Biochemist: The target is a HIT family diadenosine tetraphosphate (Ap4A) hydrolase from Marinomonas.

Its sequence is: MFELDAVLQKDSVLIGDLKLCQVRLINNRNAPWVILVPKRAYVEEIHQLDHSDRIQLMAESCLMAETMQDLFSPDKLNVAAIGNKVRQLHLHHVARFEADECWPEPVWGKISSKHYSDQELADILQKFKRLLGDELIEPCNG

The starting minibinder, 66 residues long, is: GPPLSPASERRVLEIFEQIVQLKRELAAVKAALEADPDATEDDYQDAMDSHMRKRSKLQEQLAQIR

Predicted structure:
Amino acid sequence: MFELDAVLQKDSVLIGDLKLCQVRLINNRNAPWVILVPKRAYVEEIHQLDHSDRIQLMAESCLMAETMQDLFSPDKLNVAAIGNKVRQLHLHHVARFEADECWPEPVWGKISSKHYSDQELADILQKFKRLLGDELIEPCNG
Amino acid sequence: GPPLSPASERRVLEIFEQIVQLKRELAAVKAALEADPDATEDDYQDAMDSHMRKRSKLQEQLAQIR
């Protein structure tokens, strides 16, 4: 049975569910940062997904990249799976700006952390939900 | 970055809504092509190319404001 890792749950806010992935916003206003968490038990690496899930993951990653381009107009997107601390597979999508704190370095270990305010969260979550639209489905077994 | 003026914020919201509408229109075109027995791969590609071109123009406008 799929269960979200406690660290991911603590450090992020739910945007919604896609067909394969739970979509979550990392709670750090200093970098627009989303993770896709495939709703599959015992998956730590992409190659452990079956073939159809790997294709679906890529489709959902591209959907997320398009969504983040629309929302944030970044100079680049960084897409990565980095599971050294949290082993559960989660695919990062980070909007990068030449003016951000650590360009051109990856954000890991290089940016400060600051939570979104409640109003900032409400606004950004609404925009994500509007752009993802009908791609968002009801959560599986709540 | 500095806060946007109220006029710029309204313009961003307008462009955001246009992007949402473009995505809905693409979904409708794809559904129509799915139902059309004469639809070809070129029809799907034309729909995608038109969508991407319109979307890119809106994204450029957003980048100029933000």
């Amino acid at each position: 049975m799929f269960e979200l890792d406690a660290v991911l749950q603590k450090d992020s806010v739910l945007i919604g569910d896609l067909k394969l992935c739970q979509v979550r916003l990392i709670n750090n206003r200093n970098a627009p940062w989303v993770i896709l968490v495939p709703k599959r038990a015992y998956v730590e690496e992409i190659h452990q997904l079956d073939h159809s899930d790997r294709i679906q993951l890529m489709a959902e990653s591209c959907l997320m990249a398009e969504t983040m381009q629309d929302l944030f107009s970044p100079d680049k997107l960084n897409v990565a799976a980095i599971g050294n601390k949290v082993r559960q597979l989660h695919l990062h999508h980070v909007a990068r700006f030449e003016a951000d704190e650590c360009w051109p370095e990856p954000v890991w270990g290089k940016i400060s952390s600051k939570h979104y305010s409640d109003q900032e969260l409400a606004d950004i979550l609404q925009k994500f939900k509007r752009l993802l639209g009908d791609e968002l489905i009801e959560p599986c077994n709540g | 970055g500095p806060p946007l003026s109220p006029a710029s914020e309204r313009r961003v919201l307008e462009i955001f809504e246009q992007i949402v509408q473009l995505k809905r229109e693409l979904a409708a075109v794809k559904a129509a092509l799915e139902a059309d027995p004469d639809a070809t791969e070129d029809d799907y590609q034309d729909a995608m190319d038109s969508h991407m071109r319109k979307r890119s123009k809106l994204q450029e406008q957003l980048a100029q404001i933000r």

Where does it sit?

Structural biologist: On a mostly helical site, with the target's acidic E66 and D70, nonpolar L71 and L131, and basic K127 and R130. Binder helix 1 lies across it, while helix 2 reaches the acids. Every structure and outcome here is computed, not measured.

Biochemist: Each swap goes into the best binder so far, the baseline. Does E to D at position 17 make a better binder?

Structural biologist: Yes, a far better one by prediction, and it becomes the baseline. Either acid on helix 1 forms a salt bridge with target R130, but the shorter one seems to reseat the helix. Binder E9 now pairs with target K127, and binder L13 meets K127 and R130, while binder V20 and R24 leave R130.

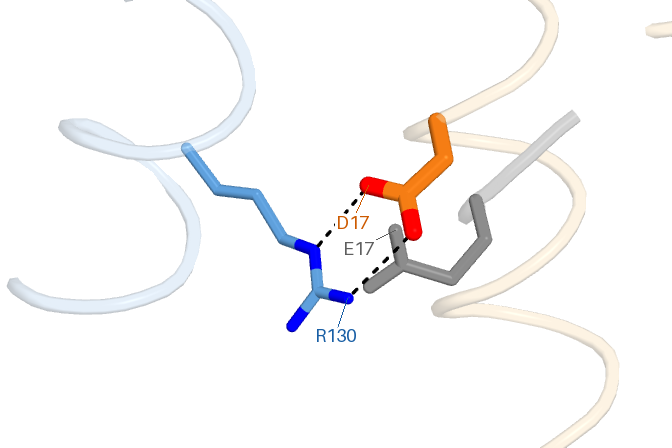
E to D at position 17 beside target R130, with the old side chain gray, the new orange and target residues blue. The close-ups each come from a single predicted structure, whose polar contacts are dashed; the description keeps to bonds found in a majority of the models.

Biochemist: Is the effect of E to D at position 9 on affinity positive, negative or null?

Structural biologist: Null, as predicted by the model, so the baseline stands. Both acids reach target K127 from helix 1, suggesting that length matters little here.

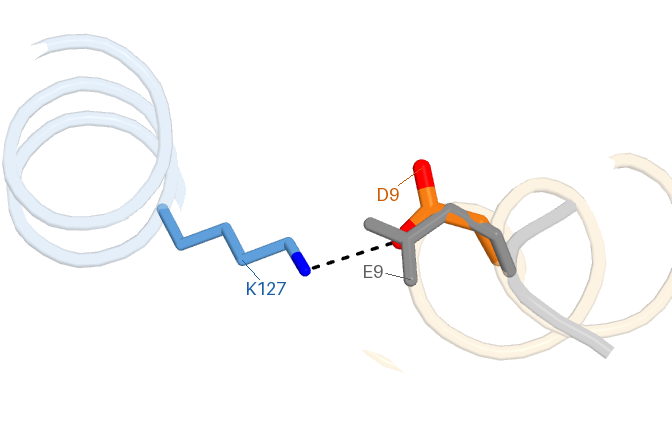
E to D at position 9, with target K127.

Biochemist: Would L to Y at position 62 change binding?

Structural biologist: Essentially no, as modelled. This helix 2 residue trades contact with target D70 for contact and a backbone hydrogen bond with L71. Binder K23 gains a salt bridge to target E66 but loses its bond to L131, so the changes may cancel.

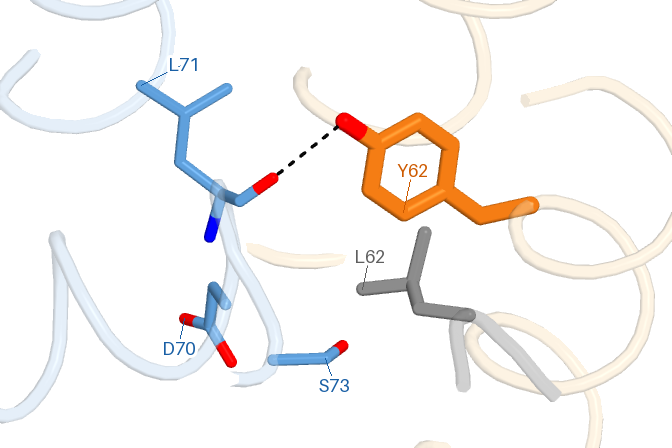
L to Y at position 62, with target D70, L71 and S73.

Biochemist: Does L to F at position 13 improve the design?

Structural biologist: No, the prediction is about the same. The ring keeps helix 1 against target K127 and R130 and adds Q126, without evident benefit.

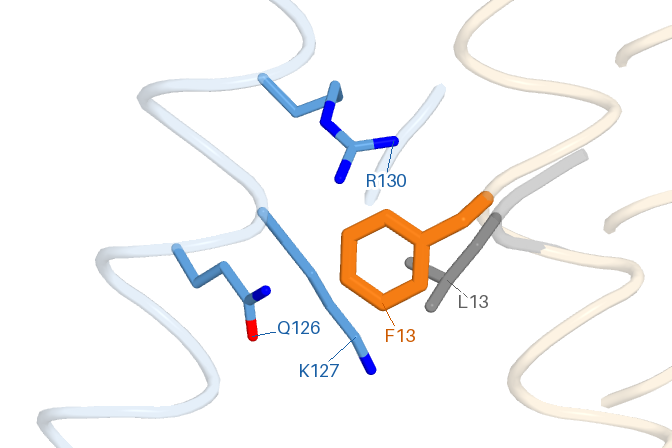
L to F at position 13, with target Q126, K127 and R130.

Biochemist: What is the effect of E to H at position 9 on affinity?

Structural biologist: Negative, by prediction. The salt bridge to target K127 goes, and histidine only grazes D123 and K127. Binder L13 also leaves K127, and binder K23 loses its backbone bond. Since aspartate is tolerated, negative charge probably helps here.

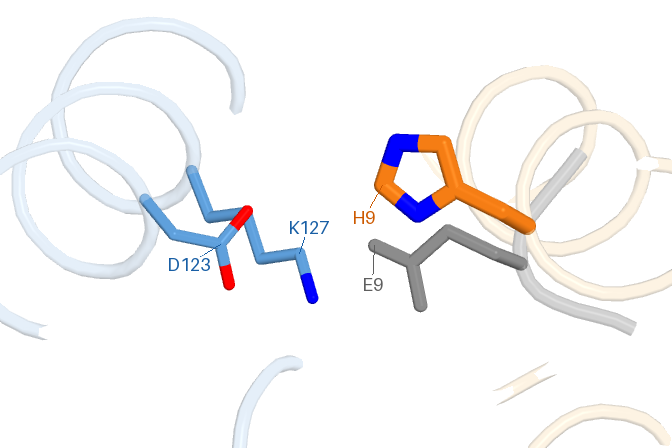
E to H at position 9, with target D123 and K127.

Biochemist: Would F to L at position 16 leave it binding any differently?

Structural biologist: Yes, more strongly in the model, making this the new baseline. Leucine on helix 1 keeps target L71, K127 and L131 while giving up R130. Binder L62 and R66 also lose contacts with target D70, so I suspect the gain comes from an easier fit between the target's leucines.

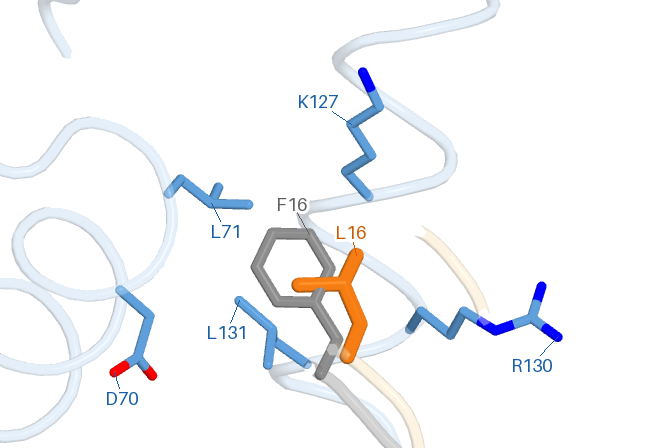
F to L at position 16, with target L71, K127, R130 and L131.

Biochemist: Does R to L at position 66 make a better binder?

Structural biologist: No, it's predicted to be no different. The binder's terminal residue loses a hydrogen bond to the backbone of target L71, but replaces a like-charge approach to K127 with nonpolar contact, perhaps an even trade. Binder E9 also loses its salt bridge.

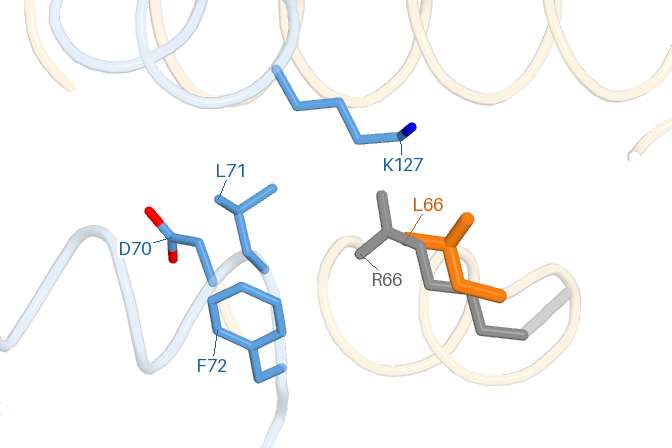
R to L at position 66, with target D70, L71, F72 and K127.

Biochemist: How does K to D at position 23 affect affinity?

Structural biologist: Very negatively, by prediction. Lysine reaches from helix 1 to hydrogen-bond with the backbone of target L131. Aspartate is short and cannot donate that bond, a plausible cause, though this design cannot be placed reliably on the target.

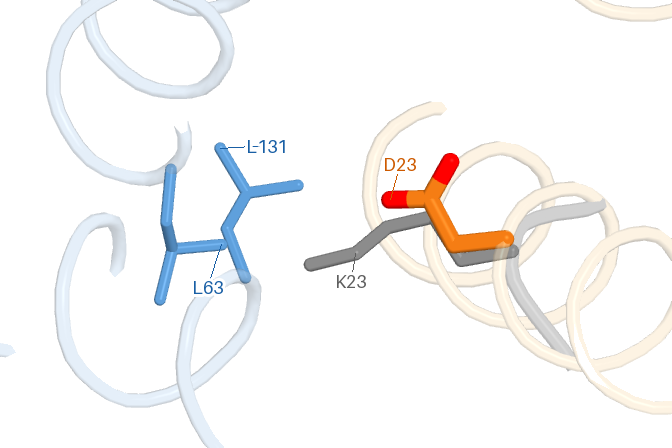
K to D at position 23, overlaid on the baseline's pose, with target L63 and L131.

Biochemist: Would D to E at position 17 alter binding in this baseline?

Structural biologist: Yes, it's expected to be far weaker. The salt bridge to target R130 survives, but R130 again touches binder V20 instead of L13. The acid's length apparently sets how the helix sits.

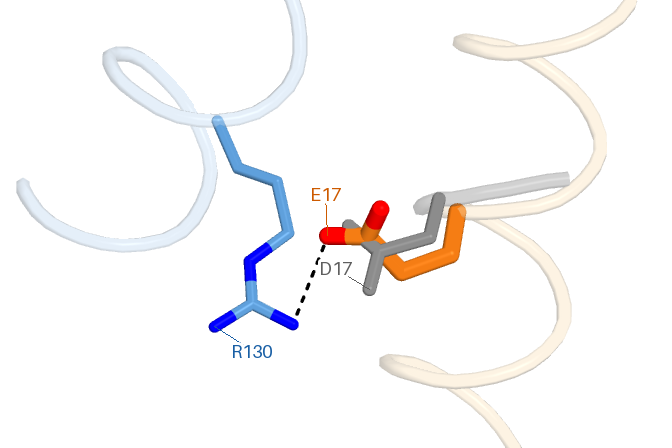
D to E at position 17, with target R130.

Biochemist: Does K to R at position 23 give a better binder?

Structural biologist: No, a far worse one in the model. Arginine keeps the bond to target L131, adding a hydrogen bond to T67 and a salt bridge to D70. These contacts don't account for the drop.

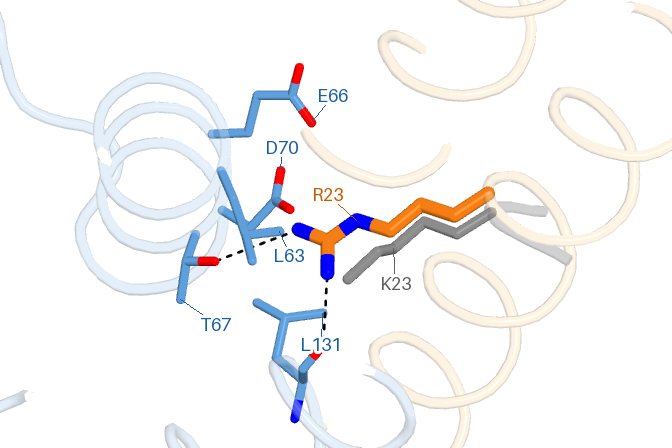
K to R at position 23, with target T67, D70 and L131.

Biochemist: Is R to F at position 24 positive, negative or null for affinity?

Structural biologist: Strongly negative, as computed. In the baseline, this helix 1 arginine pairs with target D134. Phenylalanine hardly reaches that acid, and losing the charge pair is the likely cost.

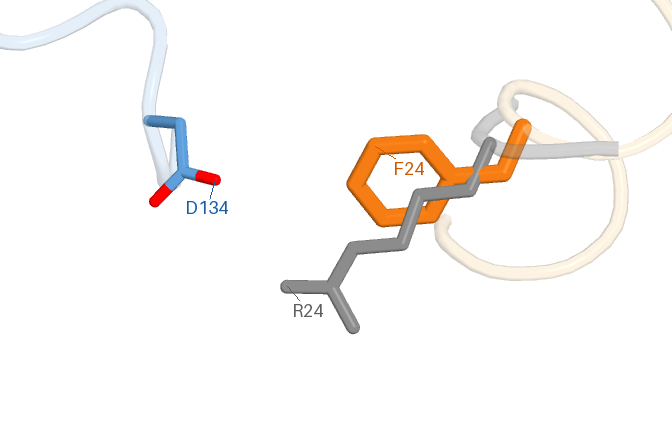
R to F at position 24, with target D134.

Biochemist: Would V to A at position 20 bind differently from the baseline?

Structural biologist: Yes, far more weakly by prediction. Valine on helix 1 rests against target L131, whereas alanine only skims it and R130. Binder R24 also loses target D134, so valine's bulk may support that neighboring salt bridge.

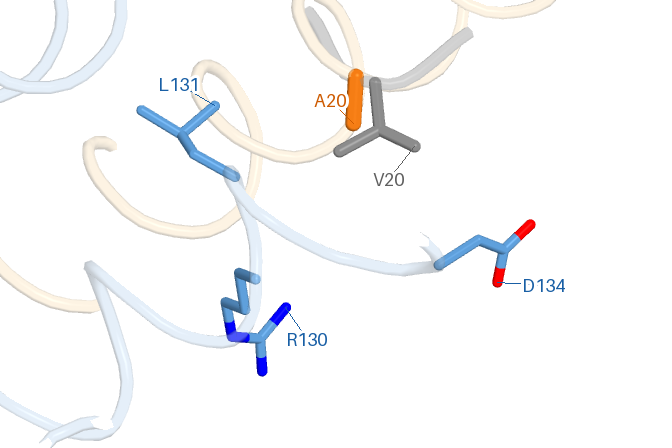
V to A at position 20, with target R130, L131 and D134.

Biochemist: Does A to I at position 63 improve binding?

Structural biologist: No, predicted binding is much worse. Alanine on helix 2 scarcely meets target S73. Isoleucine presses against it, and binder R66 gains a bond to the backbone of target D70. The added contacts leave the loss unexplained.

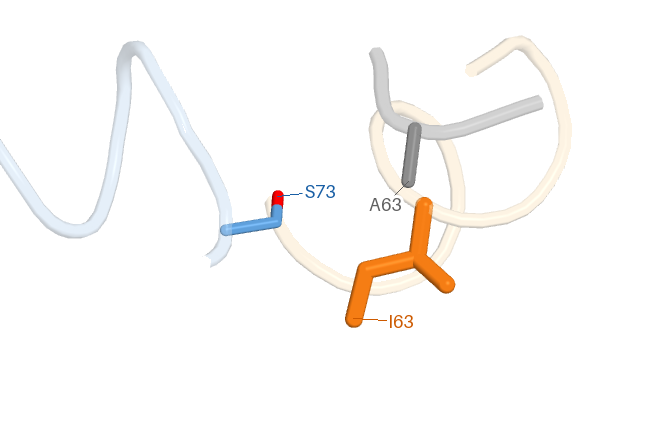
A to I at position 63, with target S73.

Biochemist: Which way does Q to Y at position 59 move affinity, if at all?

Structural biologist: Downward, in the model. Tyrosine on helix 2 keeps the hydrogen bond to target D70 but loses Q69. Binder L16 leaves target L71, and binder I19 and K23 leave target L131, so the ring may displace helix 1.

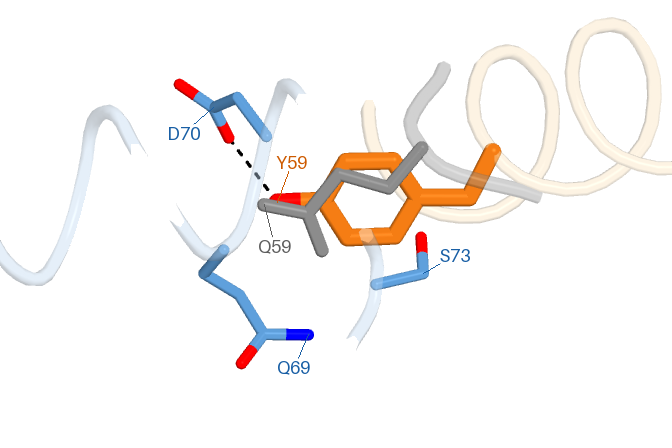
Q to Y at position 59, with target Q69, D70 and S73.

Biochemist: Would V to F at position 12 change binding?

Structural biologist: Yes, it's predicted to be stronger, and this design becomes the baseline. Valine on helix 1 touches only target K127, while the ring also reaches L71, probably extending the nonpolar interface. Binder L13 regains target K127, binder L16 meets target R130, and binder K23 pairs with target E135.

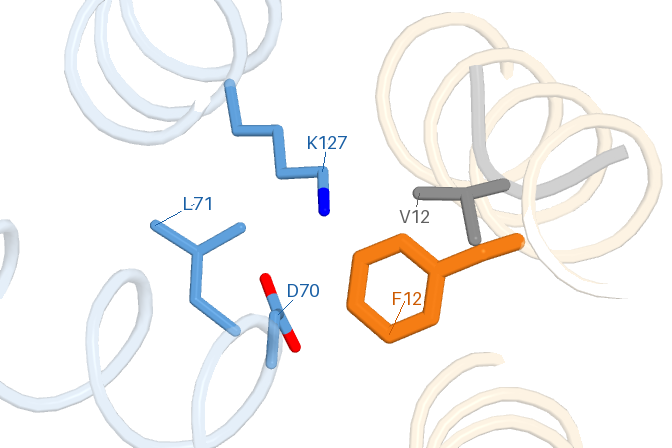
V to F at position 12, with target D70, L71 and K127.

Biochemist: Does L to Y at position 16 make a better binder?

Structural biologist: No, a far worse one by prediction. Leucine nestles among target L71, K127, R130 and L131, while the tyrosine design has no dependable placement. Since phenylalanine also trails leucine, aromatic rings probably fit poorly, and burying a hydroxyl could cost more.

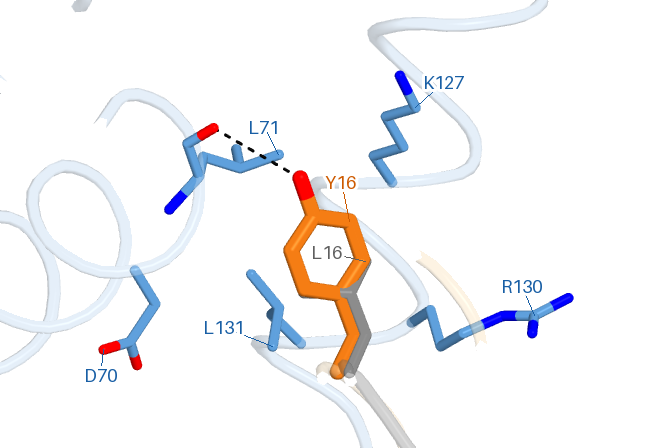
L to Y at position 16, overlaid on the baseline's pose, with target L71, K127, R130 and L131.

Biochemist: With binder F12 next door, what is the effect of L to F at position 13?

Structural biologist: About null, as modelled. The ring again adds target Q126 to K127 and R130. Binder E9 loses its salt bridge and binder L16 leaves target L131, possibly offsetting that gain.

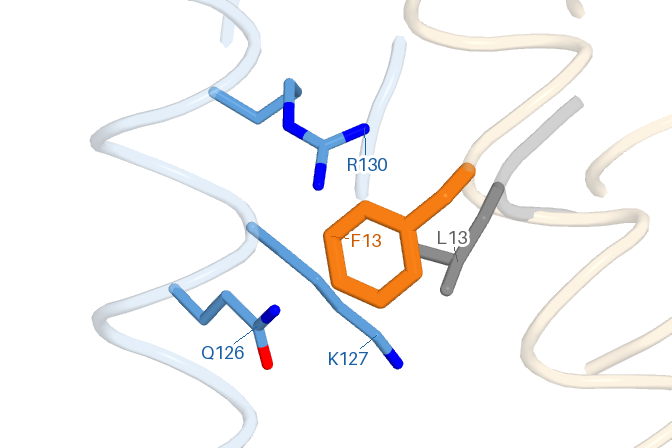
L to F at position 13, with target Q126, K127 and R130.

Biochemist: Which design is best overall?

Structural biologist: The one carrying E to D at position 17, F to L at position 16 and V to F at position 12. It is predicted to bind far better than the start, with a confidently modelled interface.

Its sequence is: GPPLSPASERRFLEILDQIVQLKRELAAVKAALEADPDATEDDYQDAMDSHMRKRSKLQEQLAQIR

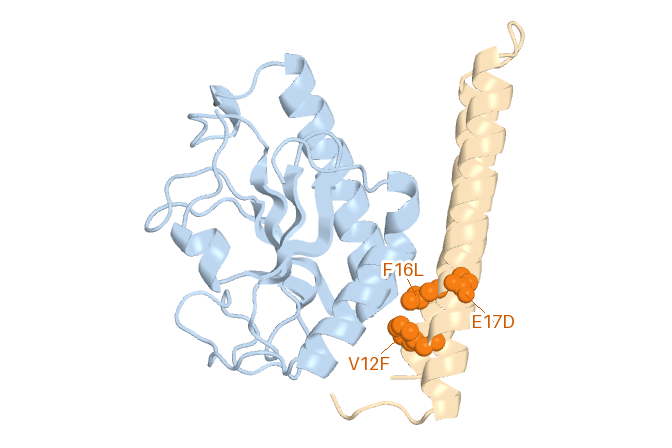
The final complex, with the target pale blue, the binder pale orange and the changed side chains as orange spheres.

Biochemist: So what does this target want from a binder?

Structural biologist: The predictions favor a carefully sized nonpolar face on helix 1, covering target L71, L131 and the stems of K127 and R130. That means phenylalanine at binder position 12, leucine or phenylalanine at 13, leucine at 16 and valine at 20.

Around that face, they favor an acid at 9 for target K127, the short aspartate at 17 for target R130, lysine at 23 for target E135 and the L131 backbone, and arginine at 24 for target D134. On helix 2, binder Q59 bonds to target D70, and binder R55, never varied, pairs with E66 and D70. Positions 62 and 66 tolerate the swaps tried.

The predictions argue against histidine at 9, glutamate at 17, alanine at 20, aspartate or arginine at 23, isoleucine at 63, and aromatic rings at 16, 24 or 59. Keeping a charge or adding contacts isn't enough, because side-chain length and shape appear to matter too.